The surface this nanobody covers is a largely helical patch of a PadR family transcriptional regulator from a Chloroflexota bacterium, mixing hydrophobic side chains with polar and charged ones. All structures and binding outcomes here come from computation, and none has been checked by experiment.

Target sequence: MIYHLVIYGEKMKNSGRPLSEQTYFILLSLQSASKHGYAIVRDVQSLSKGRVTLSVSTLYTTLKRLLDDGWIRLLDEVSEGPGKPRKVYEITNKGGNILIAEIQRLDTLVSAARLRGVEGLA

Starting nanobody: QVQLQESGGGLVQPGGSLRLSCIASGRTLGLFVTGWFRQVPGKERTFVSGILNAGGNTYYVNSVKGRFTISRDRAKNTVYLQMNSLKPEDTAVYYCAAINIFTKKDYWGQGTQVTVSS

The predicted pose of the binder on its target:
């Protein structure tokens, strides 16, 4: 029991800086499975219930930043030459920790609203 | 909504090795802390090892450090416990547990027996 609380509390205390909604949903999509860019766009649209629709340019600009920051990485399915294979992206341990910190931040915001009795925040 | 199934238990001699597996279904484990607990008849279930699936951070009770290694495979939605240098004191039923980091709800497998005997 005590070990549950220690593991849980230590990793849940650190709230990071707010992520953009686009970055949040990209990381959330990748935490379940690695996938190529088209699949990310579709998953983000589904997860956001249609509110986030990523253009091709926005997607790949964001993915480049996430790669540069070390939050995601490319898997081995990249190759050179004509008929390029799809790049497959995977969340890293660093990216996973960033996502968890953001979920905790959002949970804190929702919890504060629920304390004030705001119904419908489900 | 998460179902956990352990496997890999058995009878082994002191100094031997076993690898436990915990396969999850219903939801991916990415937003869970997953771990192993063990129970000897007549005693309380005790923590063995845990992993924060999202970040890969690992935790161990002191008595197993250096002998046991927890890991996960995101693609297979599976958590493993590699148990080396087993001792008779490691004899127990081993349970896989997953705790949602958001809701704090926990889920448990049915257990797998590990017996270390000469």
């Amino acid at each position: 029991m005590i070990y549950h609380l220690v593991i849980y509390g230590e990793k849940m205390k650190n709230s990071g800086r707010p992520l953009s909604e686009q970055t949040y949903f990209i990381l959330l999509s990748l935490q379940s499975a690695s996938k190529h860019g088209y699949a990310i766009v579709r998953d983000v649209q589904s997860l956001s219930k249609g509110r986030v629709t990523l253009s091709v340019s926005t997607l790949y600009t964001t993915l480049k930043r996430l790669l540069d920051d070390g939050w995601i990485r490319l898997l081995d399915e990249v190759s050179e030459g004509p008929g390029k294979p799809r790049k497959v992206y995977e969340i890293t341990n660093k990216g996973g920790n960033i996502l968890i910190a953001e979920i905790q931040r959002l949970d804190t915001l929702v919890s504060a609203a629920r304390l004030r009795g705001v119904e419908g925040l489900a | 909504q998460v179902q956990l199934q352990e496997s890999g238990g058995g009878l082994v001699q002191p100094g031997g090795s076993l690898r436990l597996s915990c396969i999850a279904s219903g939801r991916t484990l990415g937003l869970f802390v997953t771990g192993w607990f063990r129970q000897v008849p007549g005693k309380e279930r005790t923590f063995v090892s845990g992993i924060l699936n999202a970040g890969g951070n690992t935790y161990y009770v002191n008595s197993v450090k250096g002998r046991f290694t927890i890991s996960r495979d995101r693609a297979k939605n599976t958590v493993y416990l590699q148990m080396n240098s087993l001792k008779p004191e490691d004899t127990a039923v081993y349970y896989c547990a997953a705790i949602n980091i958001f809701t704090k709800k926990d889920y448990w497998g049915q257990g797998t027996q590990v017996t270390v005997s000469s």

Numbering runs sequentially along each chain, without an antibody scheme. At the start, the binder's CDR1 lies against target I7, Q31, S32 and I103, its CDR2 against G96 and I100, and its CDR3 against Y8, I100, I103 and D107. Two framework arginines hydrogen-bond to target N93. All mutations are in the binder, and each design is compared with the best so far, the incumbent.

Problem: What happens with G30D in CDR1, Y59F in CDR2 and I99F in CDR3?

Solution: Predicted binding is greatly reduced, and the starting design remains the incumbent. Binder G30 and Y59 only graze target Q31 and E10 respectively, and binder I99 has no stable contact. The mutant cannot be placed reliably, so contacts do not explain the loss.

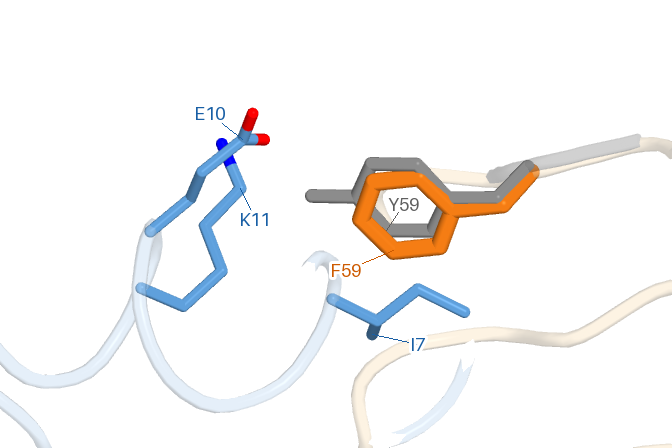
Y59F is laid onto the earlier pose near target I7, E10 and K11, with the old side chain gray, the new one orange and target residues blue. Here and below, any dashes link polar atoms that lie close in one sampled model; the discussion ignores those that don't recur across predictions.

Problem: How does CDR3 respond to N100S, I101G and K104G?

Solution: The design is far inferior by the score and has no dependable pose. In the incumbent, binder I101 rests on target I100 and binder K104 on target Y8. Glycines remove both side chains and probably loosen the loop.

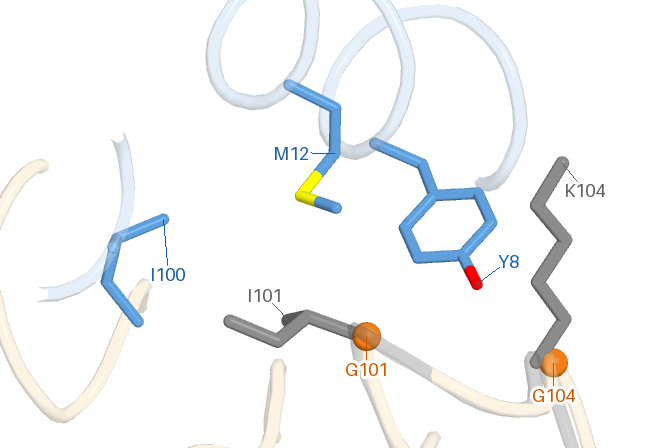
I101G and K104G are laid onto the earlier pose near target Y8, M12 and I100.

Problem: What do N53F and A54L do in CDR2?

Solution: Predicted affinity rises, and both mutations enter the incumbent. Leucine keeps the alanine's contacts with target G96 and I100 and also reaches Q31, plausibly filling spare room. Position 53 makes no lasting contact either way, though its share cannot be separated. Binder R74 trades its hydrogen bond to target N93 for a salt bridge with E90 and a bond to the I91 backbone.

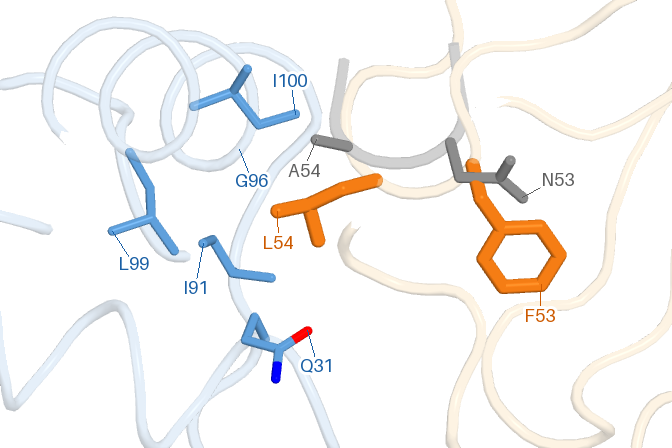
A54L and N53F are shown with target Q31, I91, G96 and I100.

Problem: What follows from L52N in CDR2 and F102D in CDR3?

Solution: Predicted affinity falls sharply. The pose moves, and N52 gives up leucine's packing against target Y8 and I100 for a hydrogen bond to N97. Binder F102 lay against target I103 and Q104, whereas D102 brings negative charge near target D107. Lost hydrophobic contact and repulsion probably outweigh a new salt bridge from binder K104 to D107.

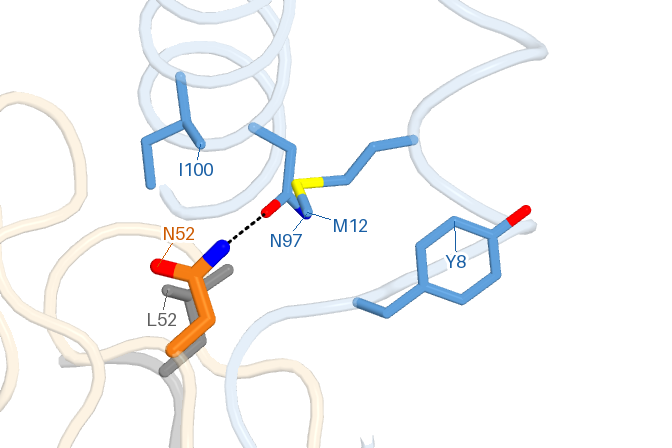
L52N is shown with target Y8, M12, N97 and I100.

Problem: How do two aromatic-to-valine mutations, Y59V and F102V, fare?

Solution: The design is predicted to bind better and becomes the incumbent. Position 59 moves from target Y8 to V6, while V102 only brushes target I103. Binder V33 gains packing with target Y3 and I7, and binder L54 with I91. Smaller side chains may let the surfaces settle together, though neither mutation is tested alone.

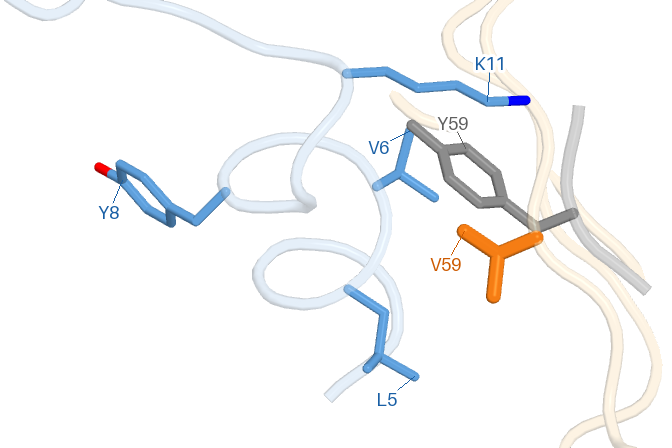
Y59V is shown with target L5, V6, Y8 and K11.

Problem: What about two tyrosines, V33Y in CDR1 and I101Y in CDR3?

Solution: Predicted binding is reduced. Binder V33 nestles among target I2, Y3, V6 and I7, but Y33 meets L5 and G9 instead and hydrogen-bonds to Q104. Binder Y101 keeps target I100 and I103 but loses Y3. The binder changes position, suggesting that the rings do not fit the existing arrangement.

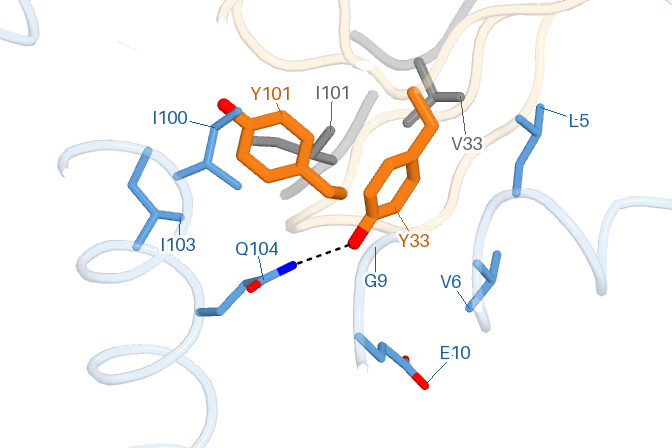
V33Y and I101Y are shown with target L5, G9, I100, I103 and Q104.

Problem: What comes of I51V in CDR2 with I99V and N100H in CDR3?

Solution: Predicted binding is improved, and all three are carried forward. Binder V99 touches target Y3 as well as I2, so a compact hydrophobic residue seems to suit this spot. Binder T28 regains target S32. Position 51 still just skims target V6, and H100 forms no persistent contact. Credit belongs to the set.

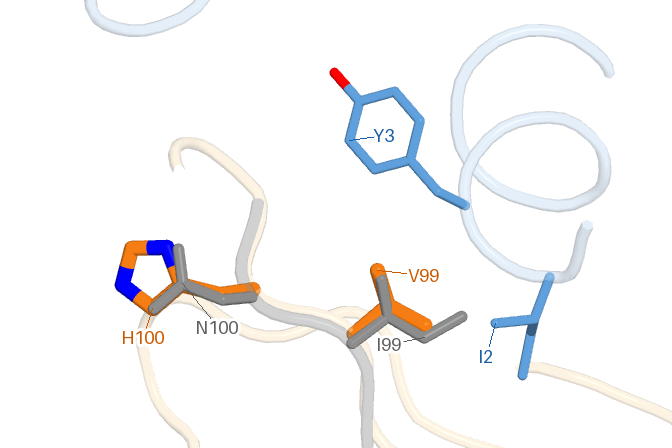
I99V and N100H are shown with target I2 and Y3.

Problem: How does the incumbent take T28S in CDR1 with G55Y and N57D in CDR2?

Solution: The result is far inferior by the score. Binder S28 keeps target S32, and Y55 adds packing against target N93, G96 and N97. However, D57 loses the asparagine's contact with target E10 and its hydrogen bond to N97. Aspartate lacks the amide's hydrogen-bond donor and may be repelled by E10.

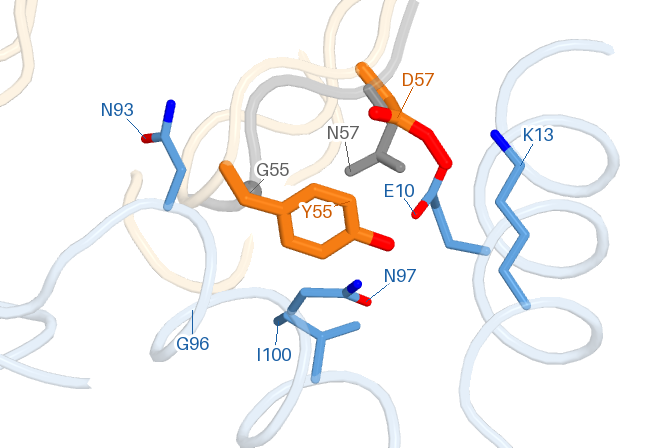
G55Y and N57D are shown with target E10, N93, G96 and N97.

Problem: What is the effect of I101V and K104D in CDR3?

Solution: Predicted affinity falls. Binder V101 keeps target I100 and gains a backbone hydrogen bond to Q104, but loses Y3 and I103. Binder K104 lies along target Y3 and forms a salt bridge with D107; aspartate does neither. Shorter reach and reversed charge are both plausible costs.

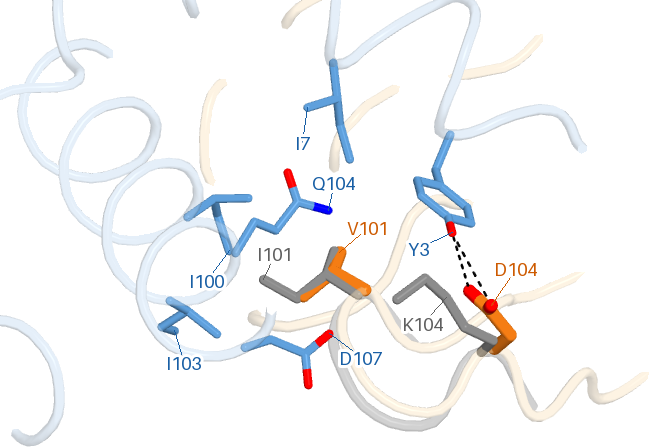
I101V and K104D are shown with target Y3, I100, I103, Q104 and D107.

Problem: Where do L54H in CDR2 and A97V in CDR3 lead?

Solution: This design is predicted to bind much worse. Binder L54 sits among target Q31, I91, G96 and I100. Histidine retains only Q31, adding a hydrogen bond to its backbone, and a polar ring seems a poor substitute for leucine. Binder V97 makes firmer contact with target I2, without rescuing the pair.

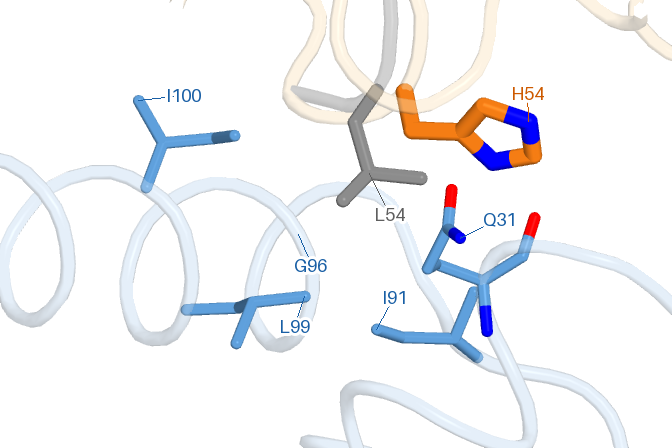
L54H is shown with target Q31, I91, G96 and I100.

Problem: What if L54Y in CDR2 is paired with K104E in CDR3?

Solution: Predicted binding is greatly reduced, with no reliable placement of the binder. Tyrosine may be too large for the leucine's site between target I91 and I100, and glutamate would face target D107 with a like charge. Either could be responsible.

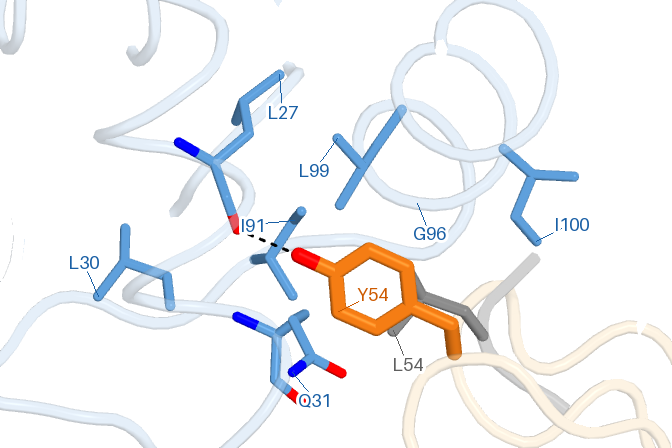
L54Y is shown with target Q31, I91, G96 and I100.

Problem: How do G35S, N57A and I101P, one in each CDR, turn out?

Solution: Predicted affinity drops steeply. The pose changes, binder A57 loses the hydrogen bond to target N97, and P101 keeps only a faint touch on target I103, losing Y3 and I100. Binder S35 loses glycine's slight contact with target I2. Binder L31 picks up target I100 and I103, apparently too little compensation.

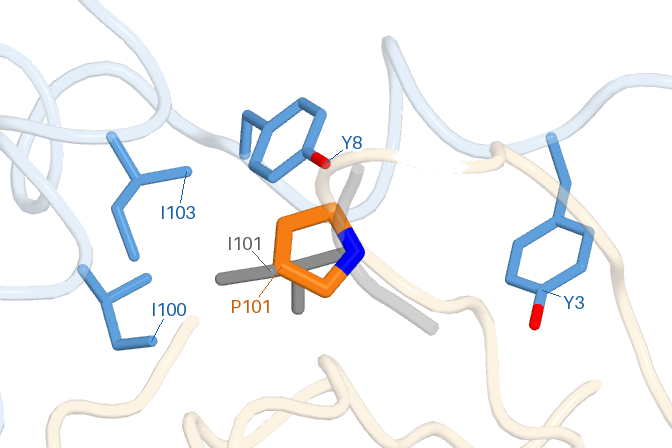
I101P is shown with target Y3, Y8, I100 and I103.

Problem: What do V51I and L52P do to CDR2?

Solution: By the score, the design is far inferior. Binder L52 spans target I7, M12 and I100, while proline reaches only V6, and the bond from binder N57 to target N97 disappears. Proline may distort the loop as well as remove packing. V51I restores the starting residue with contacts unchanged, making it the less likely cause.

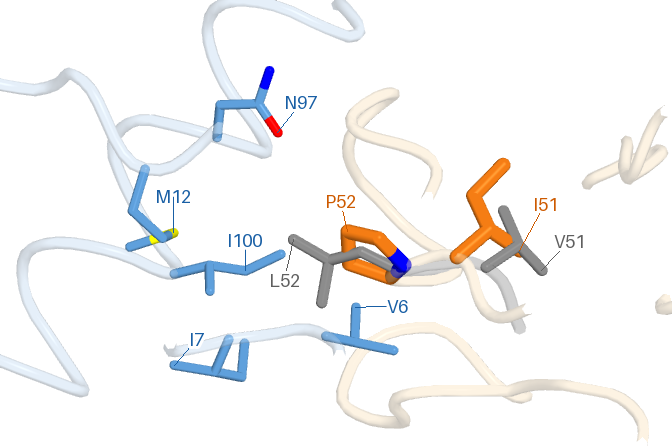
L52P and V51I are shown with target V6, I7, M12, N97 and I100.

Problem: What results from V33E in CDR1 and K104S in CDR3?

Solution: The mutant is predicted to bind far worse, and its pose is uncertain. Glutamate would put a charge among target I2, Y3, V6 and I7, where burial is probably costly. Serine cannot supply the lysine's salt bridge to target D107.

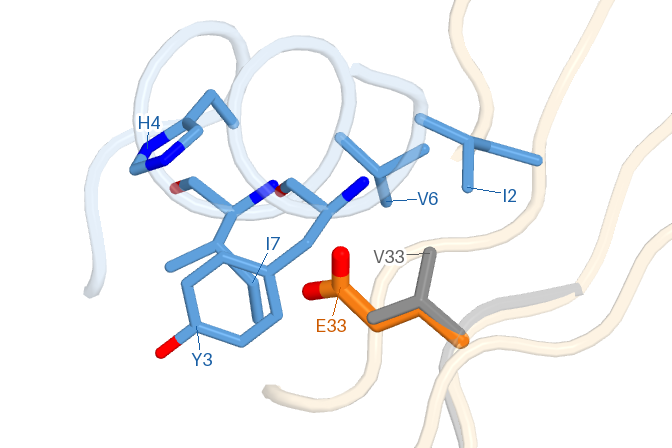
V33E is laid onto the earlier pose near target I2, Y3, V6 and I7.

Problem: How does CDR2 handle G50D, L54R and T58N?

Solution: Predicted binding is severely reduced, and no trustworthy pose emerges. Binder G50 and T58 only lightly touch target V6 and E10 respectively. The mutations would place one charge near V6 and another in the largely nonpolar site of binder L54, both plausibly unfavorable.

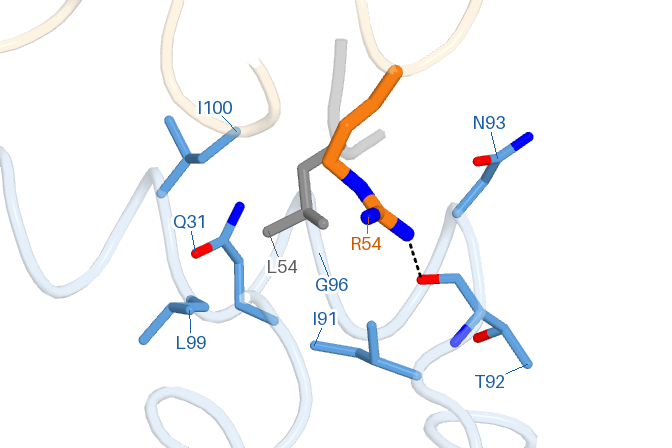
L54R is shown with target Q31, I91, G96 and I100.

Problem: What happens in CDR1 with L31V and T34V?

Solution: The design is predicted to bind worse. Binder L31 rests against target Q31, whereas the shorter valine only grazes Q31 and I103. Position 34 stays in marginal contact with target I2. Binder L54 also loses target I91, and the salt bridge from binder K104 disappears, suggesting that small changes spread across the interface.

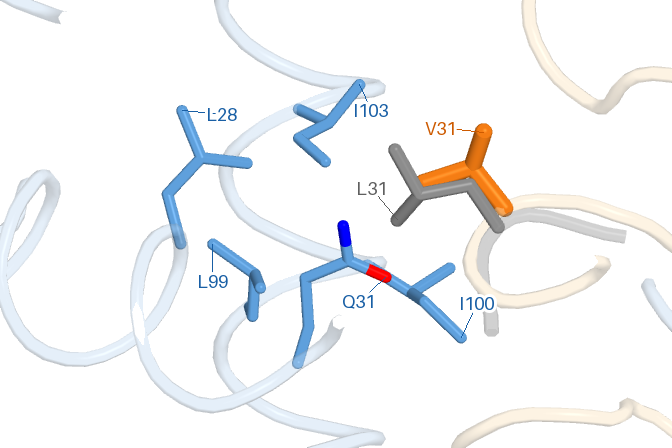
L31V is shown with target L28, Q31, I100 and I103.

Problem: How do L54F and N57D work together in CDR2?

Solution: Predicted affinity falls a long way. Binder F54 keeps target Q31, I91 and G96 but loses I100, so shape may matter as well as hydrophobicity. Binder D57 again loses target E10 and the hydrogen bond to N97. Since N57D also appears in another much poorer design, phenylalanine's own cost is unclear.

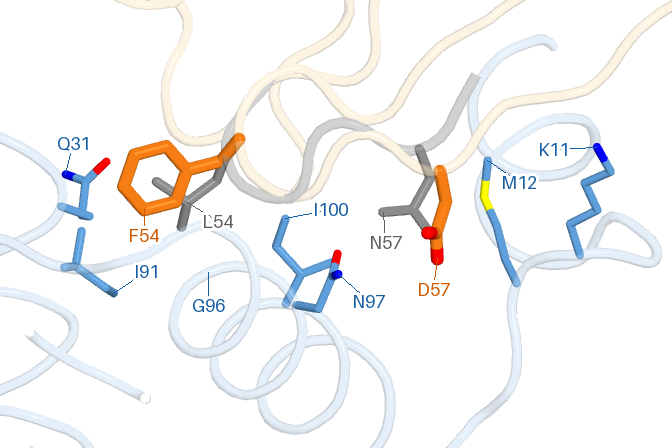
L54F and N57D are shown with target Q31, I91, G96, N97 and I100.

Problem: What follows from G30T and V33F in CDR1 with T58M in CDR2?

Solution: Predicted binding is greatly reduced. Binder T30 gains a hydrogen bond to target Q31, but F33 leaves the valine's four partners and only brushes target Y8. Binder M58 loses threonine's light touch on target E10. The binder is displaced, as in the V33Y design, again suggesting too little room for a ring.

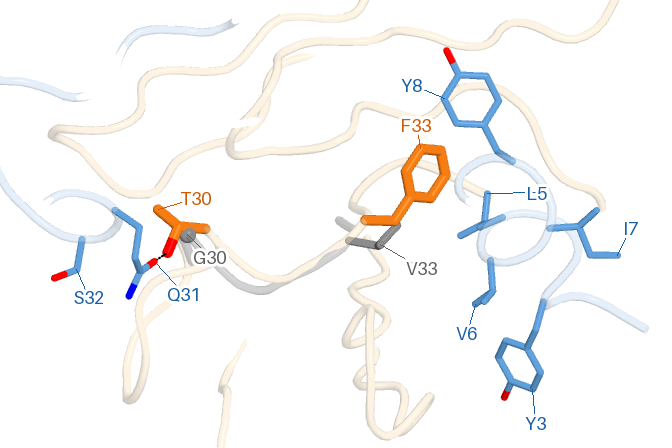
V33F and G30T are shown with target Y3, V6, I7, Y8 and Q31.

The best design overall carries I51V, N53F, A54L, Y59V, I99V, N100H and F102V. It is far superior to the start by the score, and its interface is predicted with confidence.

Final nanobody: QVQLQESGGGLVQPGGSLRLSCIASGRTLGLFVTGWFRQVPGKERTFVSGVLFLGGNTVYVNSVKGRFTISRDRAKNTVYLQMNSLKPEDTAVYYCAAVHIVTKKDYWGQGTQVTVSS

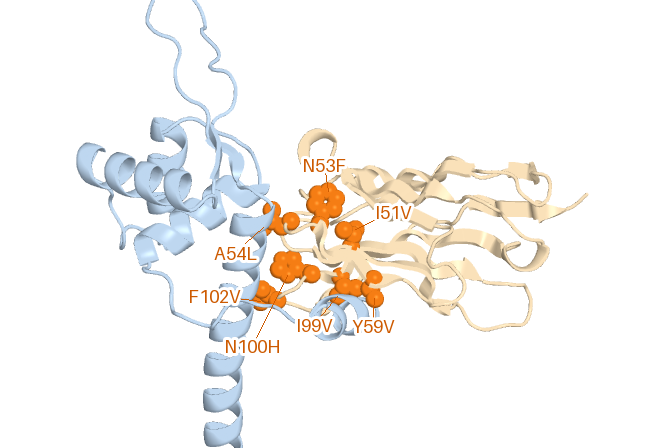
The final complex is shown with the target pale blue, the binder pale orange and side chains that differ from the start as orange spheres.

The predictions favor closely fitted aliphatic side chains over most of this surface, though every mutation is tested in combination. The target's first helix, from I2 to I7, takes compact valines at binder 33, 59 and 99, supported by framework F37 and F47. Binder L52 and I101 link that helix to target I100. Leucine at binder 54 fits among target Q31, I91, G96 and I100, with binder L31 also against Q31.

The favored polar contacts are binder N57 bonding to target N97, binder K104 pairing with target D107, and framework R72 and R74 bonding to target N93 and the I91 backbone. The predictions argue against rings or charges at binder 33 and 54, acids at 57, 102 and 104, and proline at 52 or 101. They also disfavor shortening 31 or 101, and trading established hydrophobic packing for a single new hydrogen bond.